Reshaping a minibinder against LolB

The target was the outer-membrane lipoprotein LolB from Niveibacterium.

Target sequence: MSRLSRFCCALSALFLAACATAPTQAPTLRAGDFAMTGRVLIRQSDRADVLRINWAHLGPADTVRLETSLGQTVAEISLTPQRAHVRLGDGREFEAADDASLAREVVGVPVPLRRFAGWLRAEPGAGATGVLYDDAGRVSAMGEAGWQLNYSGYGALEAVPGPSLIEARKEDVVVRVKIETWSRGSDE

Starting minibinder: MSEEEEEEEIRRLLREDGIPEDDIDALLRGYREASPEDRRAYRRQGLRDIIDFYKEWERVQRRRRR

A model of the two together, with the target as the first chain:
């Protein structure tokens, strides 16, 4: 009774706690959609942070989760064409006037988050300038909205076309993304 | 361990793995400005993630340079 019963109860408690704290999110991806995981360096002048990042781009909506290296949520950002909202790891929530203002509040630098979804895919926007290509015809650099973008690590992620290293620079701000996993909805 | 001793240990570890001093200074500023909870996460796993990030970044950039 006691030994076997305590063992079963402890296992049940562990399973329940794990199930309750780890919801599975598996978005259905259509053409143009993506989900990525990776790491991001955010540096402004003499301060830098490296965080884990999860980005889901589903239709016109973006969800970006920033985490510590232990997987604790720092911020979860939700963007639609009409809304820029954040939930912080301490439970505070707020909305911002625009996505760059929201990024300034969350990570201290005014990153244009809505444009960044296209930048992660190496897709120049309508205002892109100075677009350069590598020998395989893939975007290697461009300017857009006052940012300079540099791309590398194409083909580093098995069976997924696209860059694995993205650097975005503006003034004293540097954002570097290392993509570790991609899930992309494609027309296949 | 005092905050000063923690920062010296972090700096030693980052320098030992070849991270540039300017980057170490910037990373330590982020550490000092972080919450106590985030500082603990930094010390337990964050240093390893940072070192791995820099090593991988340098490896790929070196192969793509020129």
């Amino acid at each position: 009774m006691s030994r076997l019963s305590r063992f079963c109860c402890a296992l049940s408690a562990l399973f329940l706690a794990a199930c309750a704290t780890a919801p599975t999110q598996a978005p259905t991806l259509r053409a143009g959609d993506f989900a990525m995981t990776g790491r991001v360096l955010i540096r402004q002048s003499d301060r830098a942070d490296v965080l884990r990042i999860n980005w889901a781009h589903l239709g016109p909506a973006d969800t970006v989760r920033l985490e510590t290296s232990l997987g604790q949520t720092v911020a979860e950002i939700s963007l639609t064409p009409q809304r820029a909202h954040v939930r912080l790891g301490d439970g505070r929530e707020f909305e911002a006037a625009d996505d760059a203002s929201l990024a300034r509040e969350v990570v201290g630098v005014p990153v244009p988050l809505r444009r960044f979804a296209g930048w992660l895919r190496a897709e120049p926007g309508a205002g892109a300038t100075g677009v350069l290509y590598d020998d395989a015809g893939r975007v290697s650099a461009m300017g857009e909205a006052g940012w300079q973008l540099n791309y590398s690590g194409y083909g580093a992620l098995e069976a997924v076309p696209g860059p694995s290293l993205i650097e975005a620079r503006k003034e004293d701000v540097v954002v570097r993304v290392k993509i570790e996993t991609w899930s992309r909805g494609s027309d296949e | 361990m005092s905050e000063e001793e923690e920062e010296e240990e972090i700096r030693r570890l980052l320098r030992e793995d070849g991270i540039p001093e300017d980057d170490i200074d910037a990373l330590l500023r982020g550490y000092r400005e972080a919450s106590p909870e985030d500082r603990r996460a930094y010390r337990r796993q964050g240093l390893r993630d940072i070192i791995d990030f820099y090593k991988e970044w340098e490896r790929v950039q070196r192969r793509r340079r020129r």

Every structure and binding outcome you will meet here was predicted by computation, and none was measured.

Let's begin with E33Q and F53Y in the binder: predicted to bind far more poorly than the start, our baseline. The binder's Glu33, on helix 2, had formed a salt bridge with target Arg47, and its Phe53, on helix 4, had nestled against target Arg39, Leu41, Arg176 and Lys178. One swap removed a charge and the other added a hydroxyl, but with no reliable pose we could not tell which mattered.

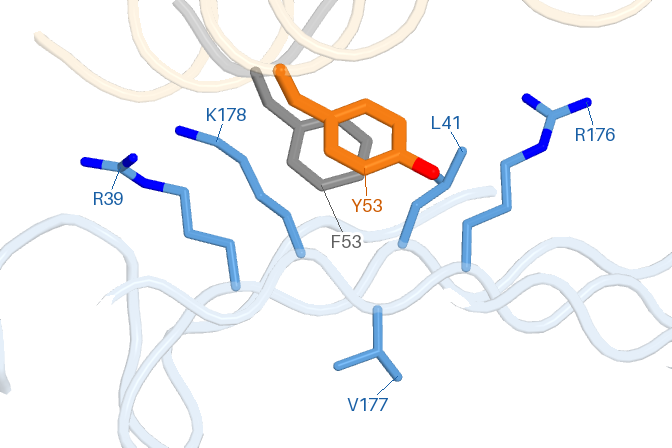
F53Y near target Arg39, Leu41, Arg176 and Lys178, with the old side chain gray, the new one orange and target residues blue. Throughout, dashed lines are the polar contacts of just the one model drawn; the text follows the consensus of the predictions, so the two can differ.

In the modelling, E33L, I50L, F53P and Y54L together appeared to compromise binding severely. The charge at 33 went again, along with the ring at 53 and the isoleucine that had met target Val50; binder Tyr54 had only grazed target Leu41. No convincing complex emerged. Proline may have disrupted helix 4, though it was never tested alone.

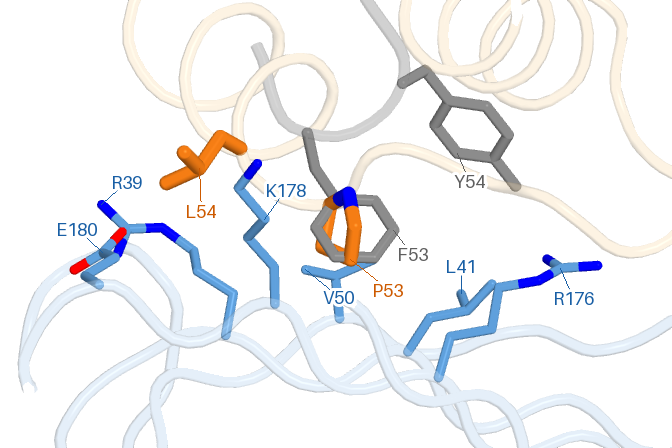
F53P and Y54L beside target Arg39, Leu41, Val50 and Lys178.

With A26W, E33Y, E37N and R44V, predicted engagement with the target faded sharply. Binder Ala26, on helix 2, had sat against target Arg43, Asp46, Arg47 and Ala48, sharing a backbone hydrogen bond with Ala48. On helix 3, Glu37 and Arg44 had touched target Gln72 and Leu70, respectively. This design could not be placed reliably, so crowding by tryptophan and loss of the Glu33 charge remained guesses.

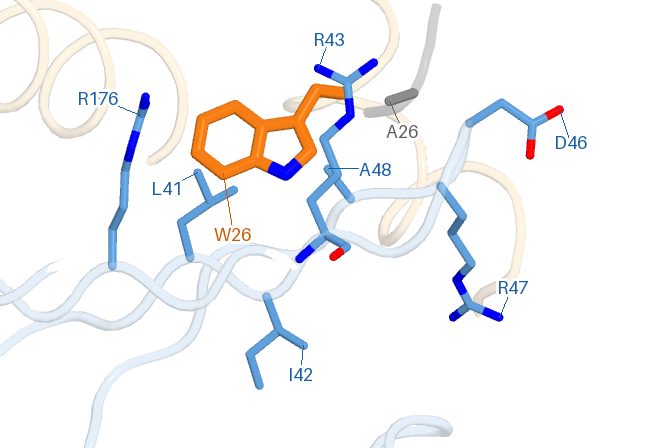
A26W laid onto the earlier design's pose, near target Arg43, Asp46, Arg47 and Ala48.

Introducing D22A alone gave a decline in predicted binding. Binder Asp22, on helix 2, had made a hydrogen bond involving backbone with target Arg43. Alanine held no steady contact, and binder Glu33 also stopped packing against target Arg47. The aspartate may have helped position this helix along the positively charged patch.

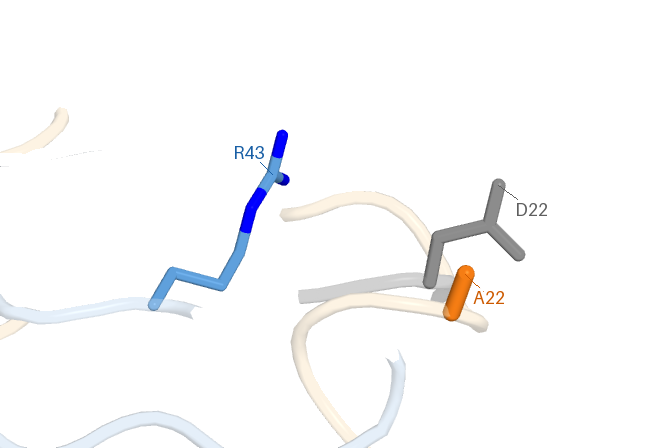
D22A beside target Arg43.

Then came D38Y and G46L in the binder: predicted to be a much poorer binder than the baseline. Asp38, on helix 3, had just brushed target Thr68, as Gly46, on helix 4, had target Ser69. Perhaps there was too little room for larger side chains, but we had no trustworthy pose to check.

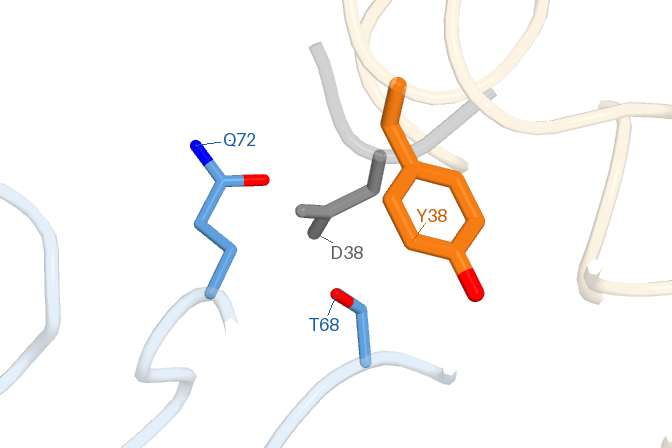
D38Y near target Thr68 and Gln72.

By the computation, L27H appeared to boost binding, and this design became the baseline. Leu27, on helix 2, had simply rested against target Ala48. Histidine kept that contact, hydrogen-bonded to the Ala48 backbone and reached target Asp49. Elsewhere, binder Phe53 gained target Val40 and Val50, while binder Glu33 lost its packing on target Arg47. Here we could credit a single swap, probably because histidine offered a polar partner to the backbone of a target strand, which leucine cannot do.

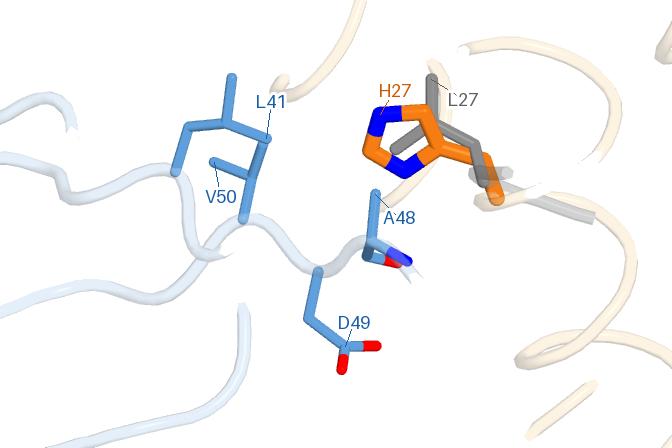
L27H with target Leu41, Ala48, Asp49 and Val50.

The D22L and Q45L variant's predicted engagement faded. Leucine at 22 skimmed target Arg43, just as aspartate had in this baseline, and leucine at 45, in the loop before helix 4, kept glutamine's contacts with target Ser69 and Leu70. Binder Asp49 gained a salt bridge to target Arg39 but lost its packing on Ser69, and binder Ala26 slipped off target Arg43. These mixed changes offered no clear explanation.

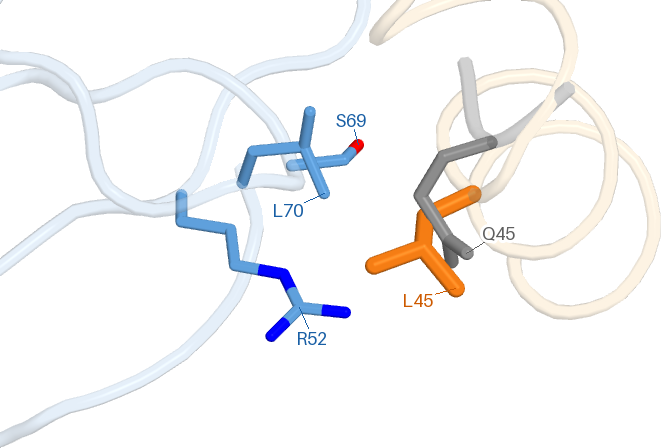
Q45L near target Arg52, Ser69 and Leu70.

Bringing in A26E, E56Y, W57Q and V60A produced a steep decline in predicted binding, with no dependable pose. Along helix 4, Glu56 had leaned on target Lys178, Trp57 on target Leu165, Glu167 and Arg176, and Val60 on Leu165 too. Shrinking the last two plausibly stripped away nonpolar cover, while glutamate at 26 may have been repelled by target Asp46.

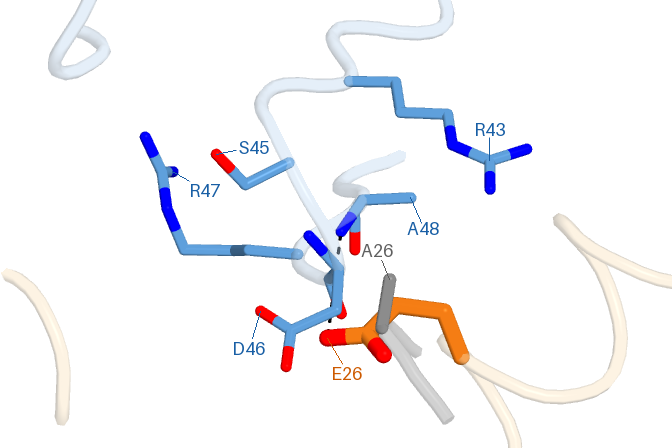
A26E among target Arg43, Asp46, Arg47 and Ala48.

Next, D49K and Y54F in the binder: expected to bind far more weakly than the baseline. Asp49, on helix 4, had paired with target Arg52 and touched Ser69, whereas binder Tyr54 had hardly met target Leu41. The new pose was uncertain, but placing a positive lysine opposite an arginine seemed the likelier cause.

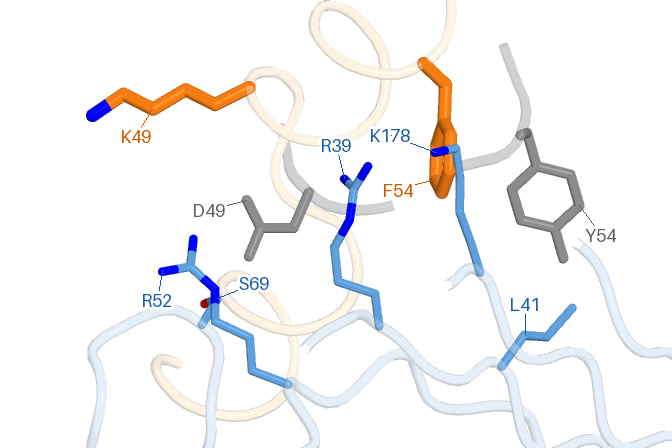
D49K and Y54F laid onto the earlier design's pose, near target Arg39, Leu41 and Arg52.

According to the prediction, A26L with R64F appeared to boost binding, and both were carried forward. Binder Leu26 kept alanine's packing partners, though not its backbone hydrogen bond. Near the end of helix 4, Arg64 had held no steady contact, while phenylalanine lay against Gly153, Gly155 and Ala156 in a target loop. Such small residues can let a flat ring come close. Binder Trp57 also gained target Lys178, and the added packing apparently outweighed lost polar links to target Asp46 and Ser152, though neither swap could claim the gain alone.

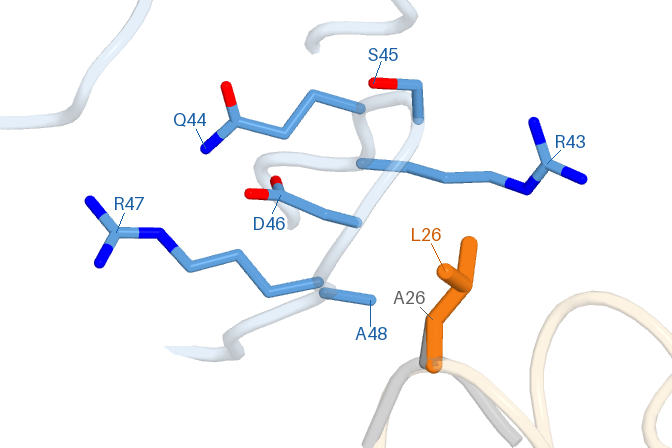
A26L beside the target stretch from Arg43 to Ala48.

With D17N and V60I, modelled engagement intensified, giving us a new baseline. Position 17, on helix 1, made no lasting target contact before or after. Isoleucine at 60 met target Leu165 as valine had, with an extra carbon to bury, and the backbone hydrogen bond between binder Leu26 and target Ala48 formed. Fuller packing was a reasonable inference, although the swaps were not separated.

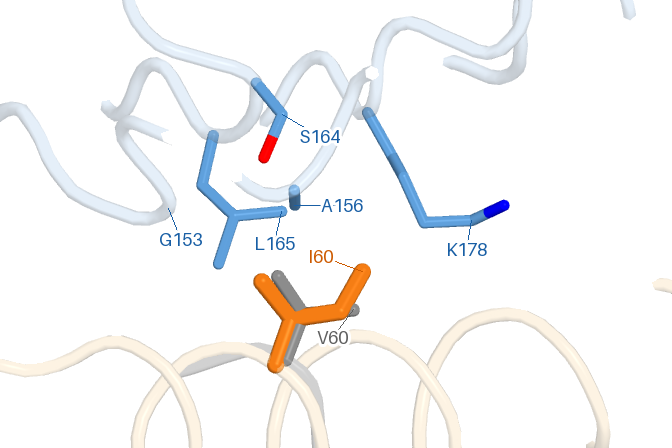
V60I near target Ser164, Leu165 and Lys178.

Introducing D23P, D49E, E56D and F64R brought a large drop in predicted binding and left no credible pose. Binder Asp23, on helix 2, had formed a salt bridge with target Arg43, which proline could not make. Arginine at 64 removed the ring from the target's glycine-rich loop. The other swaps kept their charges but altered their reach, at 49 toward target Arg39 and Arg52 and at 56 toward target Lys178. Any of these might have contributed.

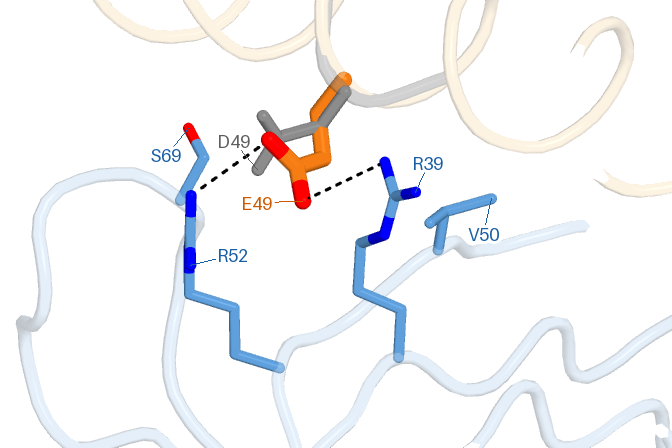
D49E with target Arg39, Val50, Arg52 and Ser69.

Now take R29G, Q45G, D49E and I50T in the binder: predicted to be a better binder than the baseline, and all were kept. Glu49 preserved the salt bridges to target Arg39 and Arg52, so that swap was tolerable in this company, and Thr50 still met target Val50. Position 29, on helix 2, stayed marginal, Gly45 gave up most of its contact with the target's Ser69 and Leu70 loop, and binder Glu33 came near the like charge of target Asp46. The contacts did not explain this improvement.

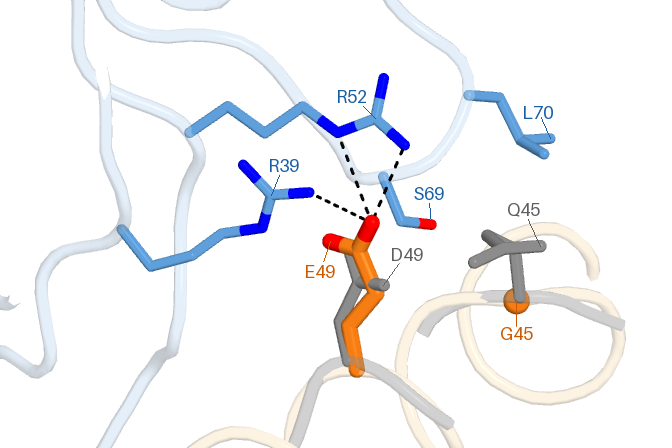
D49E and Q45G near target Arg39, Arg52, Ser69 and Leu70.

In the calculation, H27Q with Y54F appeared to compromise binding. Glutamine kept the hydrogen bond to the target's Ala48 backbone but lost histidine's packing against Ala48 and Asp49, while position 54 still only grazed target Leu41. The binder also lost Leu26's backbone hydrogen bond and Glu33's salt bridge. That suggested histidine's ring mattered along with its hydrogen bond.

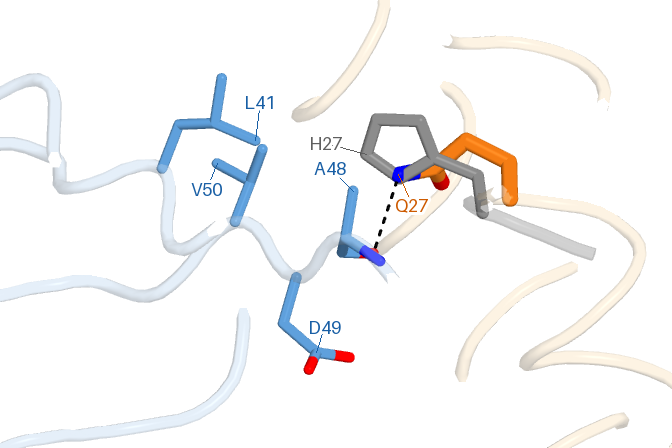
H27Q beside target Leu41, Ala48, Asp49 and Val50.

For the D23Y, W57F, I60Y and F64Q variant, predicted engagement fell away greatly, and the pose shifted. Tyr23 still touched target Arg43 but could not form the salt bridge. Phe57 lost target Glu167, Val177 and Lys178 while picking up Ile166, Tyr60 traded target Lys178 for Gly153, and Gln64 met only target Ser152. Losing a charge pair while reshaping so much of helix 4 probably unsettled the fit.

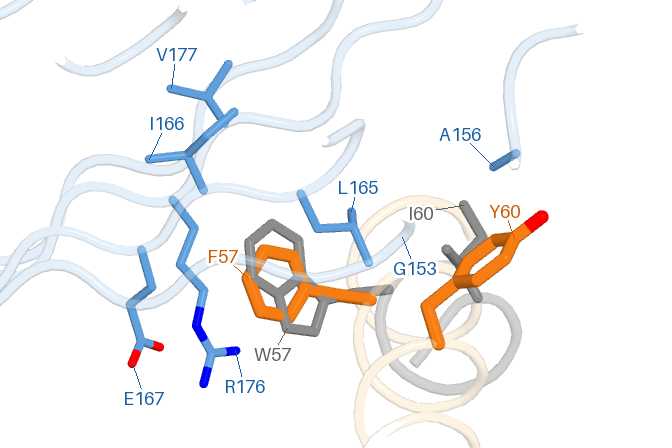
W57F and I60Y near target Gly153, Leu165, Ile166 and Arg176.

Putting in D23E, L26F, E37A and F64W gave a decline in computed binding. Glu23 kept the bridge to target Arg43, Phe26 added target Ser45, and Ala37 gave up a faint touch on target Gln72. Trp64 kept target Gly153 but exchanged Gly155 and Ala156 for Ser152 and Tyr154. Meanwhile, binder His27 lost its hydrogen bond to target Ala48 and its contact with Asp49, and binder Ile60 lost target Lys178. The larger rings may have displaced useful neighbours.

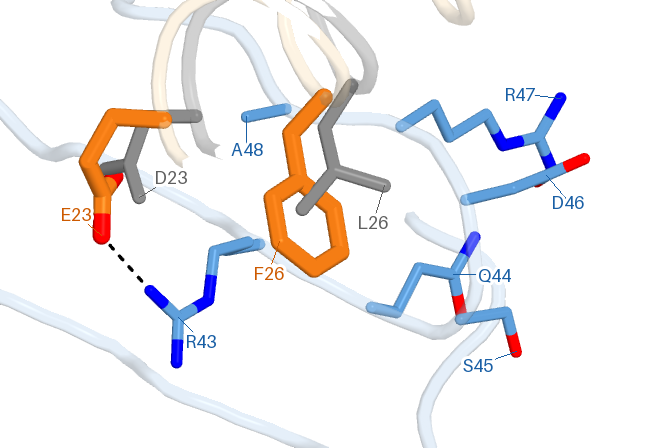
L26F and D23E beside the target stretch from Arg43 to Ala48.

The best design, then, carried D17N, A26L, L27H, R29G, Q45G, D49E, I50T, V60I and R64F. It was predicted to bind far better than the start, with a confidently modelled interface.

Final sequence: MSEEEEEEEIRRLLRENGIPEDDIDLHLGGYREASPEDRRAYRRGGLRETIDFYKEWERIQRRFRR

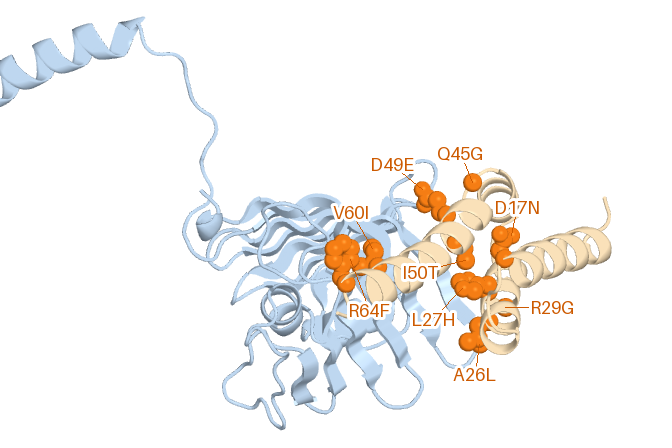
The whole final complex, with the target pale blue, the binder pale orange and side chains that differ from the start as orange spheres.

So what did this target want? On binder helix 2, the predictions favored acids at 23 and 33, facing target Arg43 and Arg47, and a medium nonpolar side chain such as leucine at 26. At 27 they favored histidine, which both packed against target Ala48 and hydrogen-bonded to its backbone. That was the only gain traced to a single swap.

On helix 4, they favored an acid at 49 for target Arg39 and Arg52, followed by a run of nonpolar side chains: phenylalanine at 53 across the target's strands, tryptophan at 57 and isoleucine at 60 over target Leu165 and Lys178, and phenylalanine at 64 against the loop around target Gly155.

The predictions disfavored replacing the binder's Asp22, as well as designs that reversed the charge at 49, put proline in the contacting helices, shrank Trp57, or placed a large ring or an acid at 26. Most of those swaps came in groups, so treat them as cautions, and when you enlarge a side chain, check what its neighbours lose.